The target was lactoylglutathione lyase from the Asgard group: MHHIGIAVKDIKKSIKHHEKVLGYKLSSEIVFDSIQKCNVAMLHHPDDNKVGIELVEPVGEDAPVVNHLKKNIHLYQLAYEVENIEEVLSKARQNGSIIISKPEPSVLFNQKKIAFIFTPDRYIIEFVEK

The starting antibody Fv, with each chain numbered sequentially: VH: QVQLQESGPGLVKPSETLSLTCTVSGFSIEFRFMHWVRQAPGKGLEWLGVITYSGNTHYNTPFTSRLTISVDTSKNQFSLKLSSVTAADTAVYYCARLNESSSVHWGQGTLVTVSS VL: EIVLTQSPDFQSVTPKEKVTITCRASQSVNRGLHWYQQKPDQSPKLLIKHASTLESGIPSRFSGSGSGTDFTLTINSLEAEDAATYYCQQSFSTTRTFGQGTKLEIK

This is the structural model for those sequences.
């Protein structure tokens, strides 16, 4: 598992809360992701540095994550590292998942390809290609 | 208007501590990662380290025993100290914001000479 | 640690020529490779980010290509003002590293 995505209304306030209360440390700057139309940032905990938290703040009403916030759903996604993103997307489609986005370079992950699926159980998975 | 300005003594004696401050205007360093880079006369660029707004640092390996970077968000400043300097530490020192997914800004640089 | 090796170290060129500078990384940096121009007594200036994206305000004669370990900066139809030292720089790891530089001079 690469990270857990959390939808938030105020990314700066959330960063400070995670730092002060849970001991997380900001591991990226806040950047705008034009594909998702969101401000995003990564946090990691010193005691468990394998799995990060990605905070996702919508910019504008047409950001995909707005629907989650309107329904008060904040645990937005799970993300996994994969060796070959095209193969994984093909398998996901063949097994009932909906491809939300084609592979695109990530602003947070050093331009690694990322893509999103919607599973048959109605939640979002992100893939991050190694 | 974004500006990063290095300040500090331009001359430092061998074995003493080199100390510089970067004053940032035009944006807040809060939630930002700020960098120090140096360039010896006639040589290439050498990355020294990075500090987050909350004080977390990562240093280039050769400098880990001598380098301290600190930050003061209330003054919108961050600082560099390099202990036990020699003539090899004579360089132009730059402060910078290096976020290629957002914006990249460099200070004008300040020459620090290590000489008796 | 990621080492960047540029080639050539130095090149003397005539205006209007096409110039190619290469950068090789000791391990994959995906597209986390950037190009800088530096003129004497000036701060480095970002030209190309993420291997191939032209920075705002940079002339279109500059272009970049590559991914992984092999990267190229190209200057189509060199101008006199392009005489400078060029550096590649990676942001893939938490440490940043620079190539040793390529100095371009005008004949």
């Amino acid at each position: 598992m690469h990270h857990i995505g959390i939808a938030v209304k105020d990314i700066k306030k959330s960063i400070k809360h995670h730092e002060k209360v849970l001991g997380y440390k900001l591991s990226s700057e806040i950047v705008f992701d034009s594909i998702q139309k969101c401000n995003v940032a990564m946090l990691h905990h010193p005691d468990d540095n394998k799995v990060g938290i990605e905070l996702v703040e919508p910019v504008g009403e047409d950001a995909p994550v707005v629907n989650h916030l309107k329904k008060n759903i904040h645990l937005y996604q799970l993300a996994y590292e994969v060796e070959n993103i095209e193969e994984v997307l093909s398998k996901a489609r063949q097994n009932g998942s909906i491809i939300i986005s084609k592979p695109e370079p990530s602003v947070l992950f050093n331009q690694k390809k990322i893509a999103f699926i919607f599973t048959p159980d109605r939640y979002i998975i992100e893939f991050v290609e190694k | 208007q974004v500006q990063l300005q290095e300040s500090g003594p331009g001359l430092v004696k061998p074995s003493e501590t080199l100390s510089l401050t970067c004053t940032v205007s035009g944006f807040s360093i809060e939630f930002r990662f700020m960098h120090w880079v140096r360039q010896a006369p006639g040589k290439g660029l050498e990355w020294l380290g990075v500090i987050t707004y909350s004080g977390n640092t990562h240093y280039n390996t050769p400098f880990t025993s001598r380098l301290t970077i600190s930050v003061d968000t209330s003054k919108n400043q961050f600082s560099l100290k390099l202990s036990s300097v020699t003539a090899a530490d004579t360089a132009v020192y730059y402060c910078a914001r290096l976020n290629e997914s957002s914006s990249v800004h460099w200070g004008q640089g300040t020459l620090v000479t290590v000489s008796s | 640690e990621i080492v960047l090796t540029q080639s050539p170290d130095f090149q003397s060129v005539t205006p209007k020529e096409k110039v190619t500078i290469t950068c090789r990384a000791s391990q994959s940096v995906n597209r986390g490779l950037h190009w800088y121009q530096q003129k004497p007594d000036q701060s480095p200036k970002l030209l190309i980010k993420h291997a191939s994206t032209l920075e705002s305000g940079i002339p279109s004669r500059f272009s970049g290509s590559g991914s992984g370990t092999d990267f190229t900066l190209t200057i189509n139809s060199l101008e006199a003002e392009d005489a400078a030292t060029y550096y590649c720089q990676q942001s893939f790891s938490t440490t940043r590293t620079f190539g040793q530089g390529t100095k371009l001079e005008i004949k």

All structures and binding outcomes were computed predictions rather than measurements.

The first mutant combined heavy R32H, F33N and N99L with light H50N, and the verdict was greatly reduced predicted binding. In the starting design, heavy Phe33 lay along target residues Leu26 to Glu29, heavy Arg32 and Asn99 also met Glu29, and light His50 rested on target Gln111. The mutant could not be placed reliably. Losing the broad aromatic ring was a plausible cause, though no change was tested alone. The starting design remained the template.

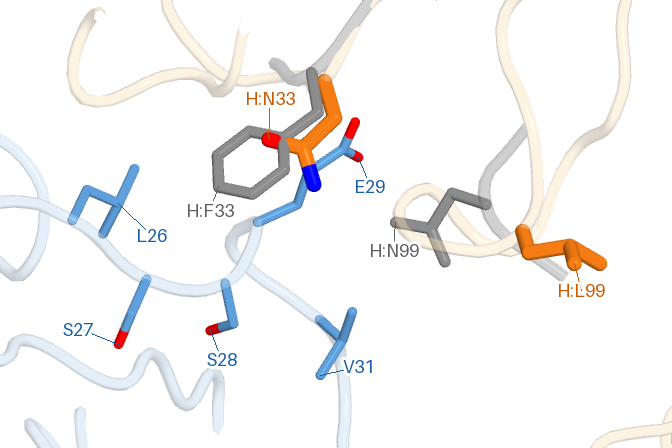
Heavy F33N and N99L overlaid on the template's pose near target Leu26 to Glu29, with old side chains gray, new ones orange and target residues blue. Each close-up shows one of several predicted models, with close polar atoms joined by dashes; the text goes by what most predictions agree on, which may be fewer bonds.

Heavy F31Q with Y53R produced much weaker modelled binding. Heavy Phe31 had nestled among target Lys12, Ile15, Lys16 and Ile30, while heavy Tyr53 had hydrogen-bonded to target Glu19 and leaned on Leu26. No dependable complex emerged, perhaps because flexible polar side chains covered these nonpolar surfaces poorly. Both changes were dropped.

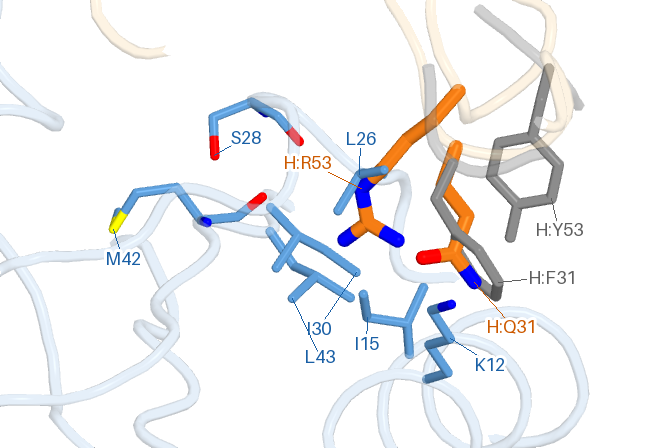
Heavy F31Q and Y53R overlaid on the template's pose near target Lys12, Ile15, Leu26 and Ile30.

Computationally, the mutant carrying heavy R32K and S103P bound more favorably than the template and replaced it. Heavy Lys32 lay against target Glu29 as arginine had, keeping a positive charge near the carboxylate. Heavy position 103 made no lasting target contact as either serine or proline. The contacts therefore did not explain the gain, although proline may have restrained the CDR-H3 loop.

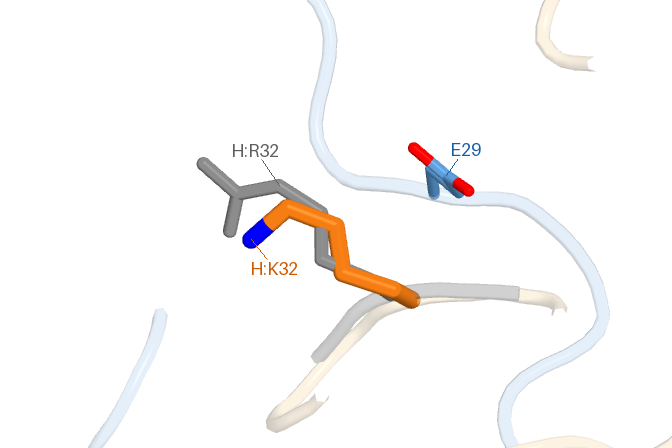
Heavy R32K beside target Glu29.

The mutant with heavy F31L and K32Y was predicted to underperform the template by a wide margin. It had no trustworthy placement, so its new contacts were unknown. Leucine kept heavy position 31 hydrophobic but may have fitted less well against target Ile15 and Ile30. Alternatively, tyrosine may have hurt by adding bulk and removing the positive charge beside target Glu29.

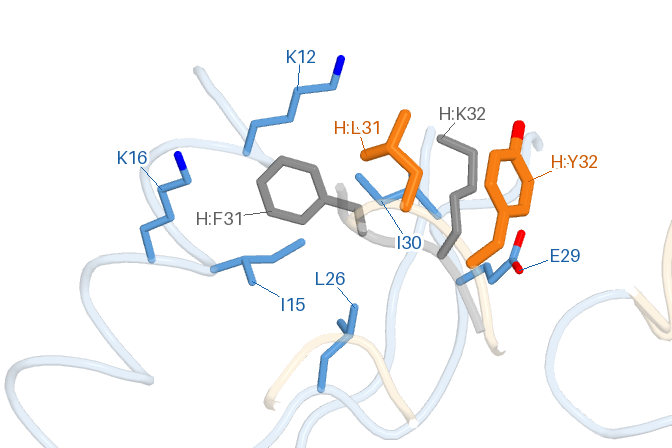
Heavy F31L and K32Y overlaid on the template's pose near target Ile15, Lys16, Glu29 and Ile30.

Together, heavy Y53K and N99H strongly disfavored binding in the model. Heavy Lys53 formed a salt bridge with target Glu19 but lost tyrosine's packing against Glu19 and Leu26. Heavy His99 still touched target Glu29, without asparagine's hydrogen bond, and heavy Ser101 gained contact with target Val107. An exposed charge pair often yields little net energy, and this one apparently could not repay the losses. The template stayed.

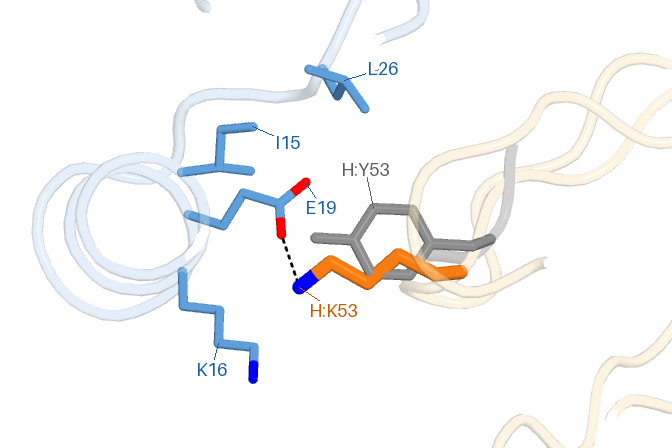
Heavy Y53K with target Ile15, Lys16, Glu19 and Leu26.

Following heavy Y53N and light S91N, the complex was predicted to be less stable. Heavy Asn53 preserved the hydrogen bond to target Glu19 but not the ring's packing on Glu19 and Leu26, suggesting that tyrosine offered more than its hydroxyl. However, light Asn91 only grazed target Asn110, where serine had made a backbone hydrogen bond, so either change could have been responsible. Neither was kept.

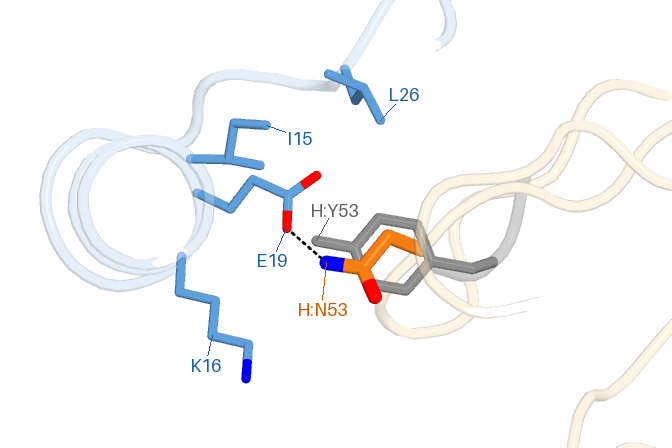
Heavy Y53N with target Ile15, Lys16, Glu19 and Leu26.

The verdict on heavy T52V and N99S was essentially unchanged predicted binding. Heavy Val52 settled against target Leu26, which the more polar threonine had hardly reached. Heavy Ser99 kept the hydrogen bond to target Glu29 but gave up packing there, while heavy Ser101 picked up target Val31. Small gains and losses may have cancelled, and the template was retained.

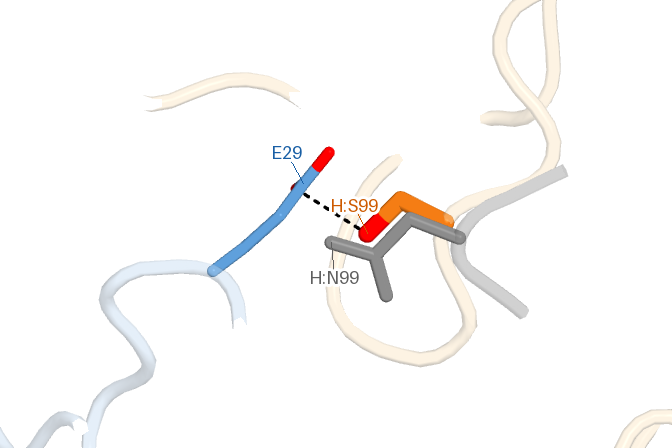
Heavy N99S beside target Glu29.

Heavy F31Q, T52F, Y53S and S54K produced far weaker computed binding than the template. The rings at heavy positions 31 and 53 were gone, lysine replaced a serine that had hydrogen-bonded to target Glu19, and a bulky phenylalanine appeared near target Leu26. Lost aromatic packing was again a reasonable suspicion, but the modelled arrangement was too uncertain to confirm it.

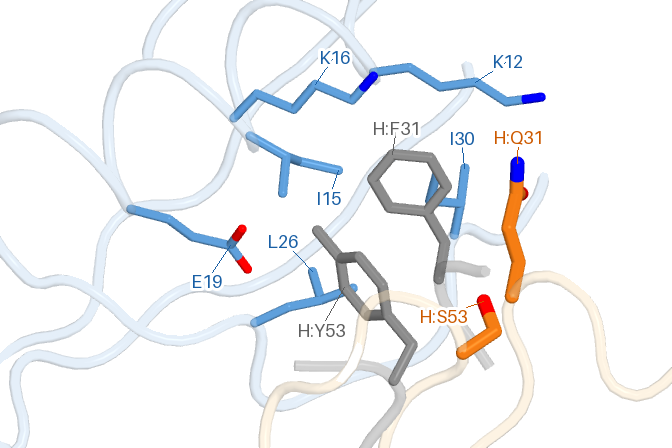
Heavy F31Q and Y53S with target Ile15, Lys16, Glu19, Leu26 and Ile30.

In the calculations, the mutant carrying light N30L and G32N bound more favorably than the template, and both changes were carried forward. These CDR-L1 positions had only brushed the target. Light Leu30 now pressed against target Lys112, whose long aliphatic stem can suit a nonpolar partner. Light Asn32 supplied a side chain where glycine had none, hydrogen-bonding to the backbone of target Asn110 and packing against Asn110 and Gln111. Either or both could have provided the gain.

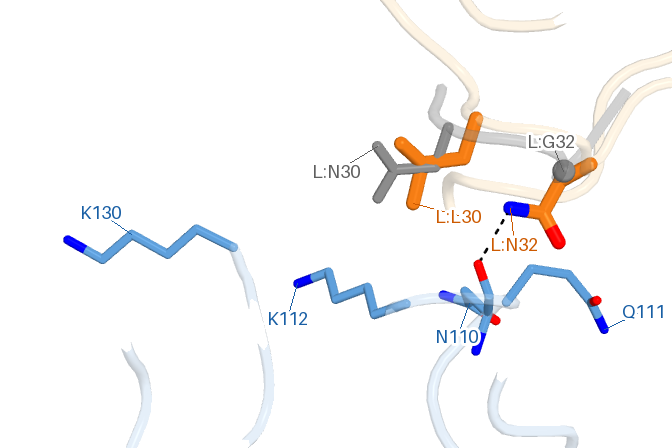
Light N30L and G32N with target Asn110, Gln111 and Lys112.

The mutant with heavy N56D, E100P and S101P plus light F92Y was predicted to outbind the template and took its place. Heavy Asp56 added a salt bridge to the existing contact with target Lys25. Heavy Pro101 set its nonpolar ring against target Val31, and heavy Ser102 gained a hydrogen bond to target Glu29. Heavy Pro100, like the glutamate before it, made no persistent contact but may have helped shape the loop.

Light Tyr92 rested on target Asn110, giving up phenylalanine's backbone hydrogen bond there and its contact with Lys112. Heavy Ser54 also lost its hydrogen bond to target Glu19, and light Asn32 its contact with target Gln111. The net benefit could not be assigned to any one change.

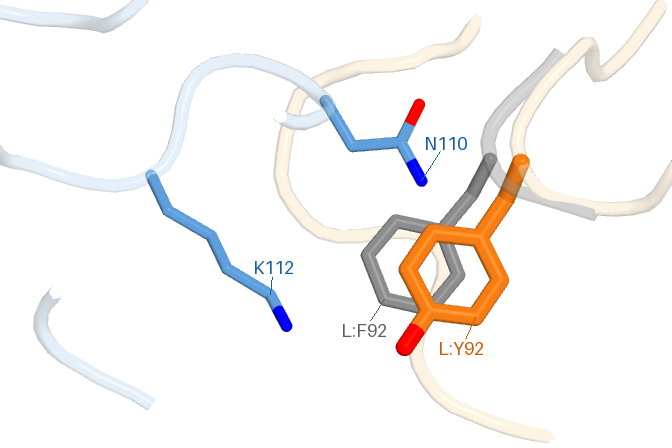
Light F92Y with target Asn110 and Lys112.

Heavy P101M with light N32L strongly disfavored predicted binding. Heavy Met101 met target Val107 instead of Val31. Light Leu32 stayed against target Asn110, but its hydrocarbon side chain could not make asparagine's hydrogen bond to the backbone. Light His50 and Tyr92 also lost their respective contacts with target Gln111 and Asn110, suggesting that the light chain's hold had loosened more widely. Both changes were discarded.

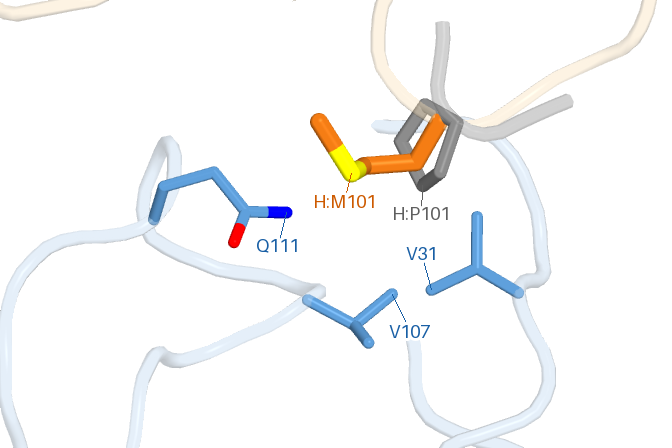
Heavy P101M with target Val31, Val107 and Gln111.

Following heavy F31G and light N32A, the modelled complex was much less stable than the template's, and no convincing binding position was found. Glycine removed the ring that had contacted target Lys12, Ile15, Lys16, Leu26 and Ile30. Alanine removed the amide that had bonded to the backbone of target Asn110. Each chain probably lost an anchor, though their shares could not be separated.

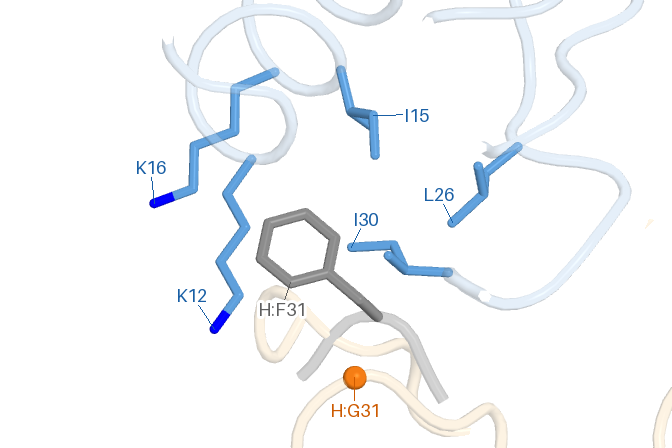
Heavy F31G with target Lys12, Ile15, Lys16, Leu26 and Ile30.

For heavy S54I and S102T, the computed verdict was roughly unchanged binding. Heavy Ile54 lay against target Glu19, which serine had only skimmed. Heavy Thr102 kept a hydroxyl and the hydrogen bond to target Glu29 while adding packing. Extra nonpolar contact with these charged residues seemed to offer little, and the template stayed.

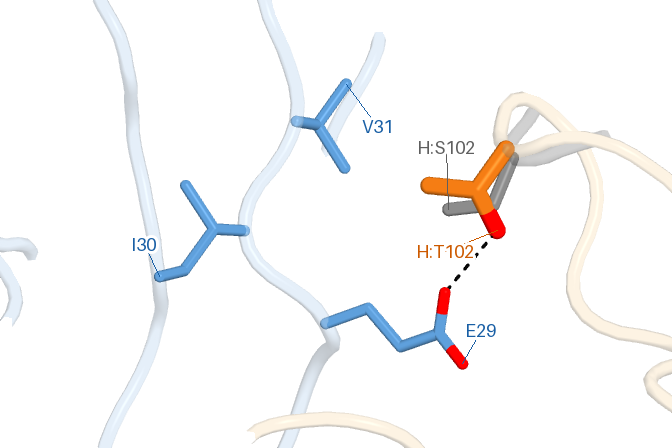
Heavy S102T with target Glu29, Ile30 and Val31.

Heavy Y53R with light L30Q produced much weaker predicted binding than the template. The changes removed the tyrosine bridging target Glu19 and Leu26 and the leucine against target Lys112, and the mutant could not be positioned with confidence. Although arginine was opposite in charge to Glu19, the result fitted the earlier indications that charge was a poor substitute for the ring. The light-chain change may also have contributed.

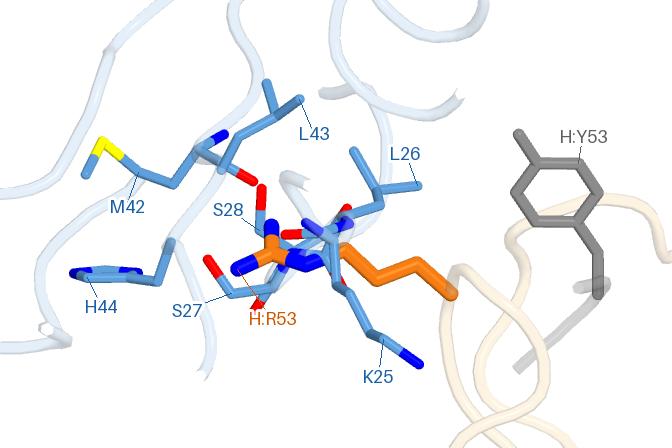
Heavy Y53R overlaid on the template's pose near target Lys25, Leu26, Ser27 and Ser28.

The best design carried heavy R32K, N56D, E100P, S101P and S103P with light N30L, G32N and F92Y. Its interface was modelled with confidence, and it was predicted to bind far better than the start: VH: QVQLQESGPGLVKPSETLSLTCTVSGFSIEFKFMHWVRQAPGKGLEWLGVITYSGDTHYNTPFTSRLTISVDTSKNQFSLKLSSVTAADTAVYYCARLNPPSPVHWGQGTLVTVSS VL: EIVLTQSPDFQSVTPKEKVTITCRASQSVLRNLHWYQQKPDQSPKLLIKHASTLESGIPSRFSGSGSGTDFTLTINSLEAEDAATYYCQQSYSTTRTFGQGTKLEIK

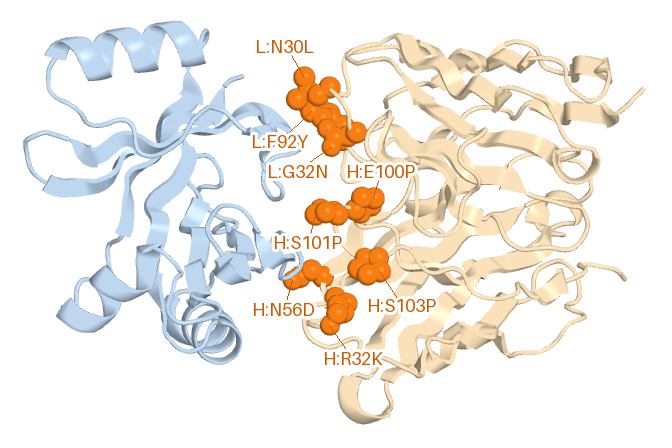
The whole final complex, with the target pale blue, the binder pale orange and side chains differing from the start as orange spheres.

Overall, the predictions favored an aromatic core on the heavy chain: Phe31 against the target helix around Ile15, Phe33 along target Leu26 to Glu29, and Tyr53 spanning target Glu19 and Leu26. Around it, the favored design matched charges, pairing heavy Glu30, Asp56 and Arg97 with target Lys16, Lys25 and Glu29, respectively. Small hydrogen-bonding side chains at heavy 99 and 102 also served target Glu29, with heavy Lys32 alongside and heavy Pro101 on target Val31. On the light chain, the predictions favored reaching target Asn110 to Lys112 with a nonpolar side chain at 30 and an amide at 32, supported by His50 and Tyr92.

They argued against replacing the core aromatics, even with a complementary charge, and against removing hydrogen bonds at heavy 99 or light 32. Extra packing at heavy 52, 54 or 102 brought no evident benefit. Because every mutant combined changes, these preferences remained inferences, best supported for heavy Phe31 and Tyr53, whose replacement always accompanied weaker predicted binding.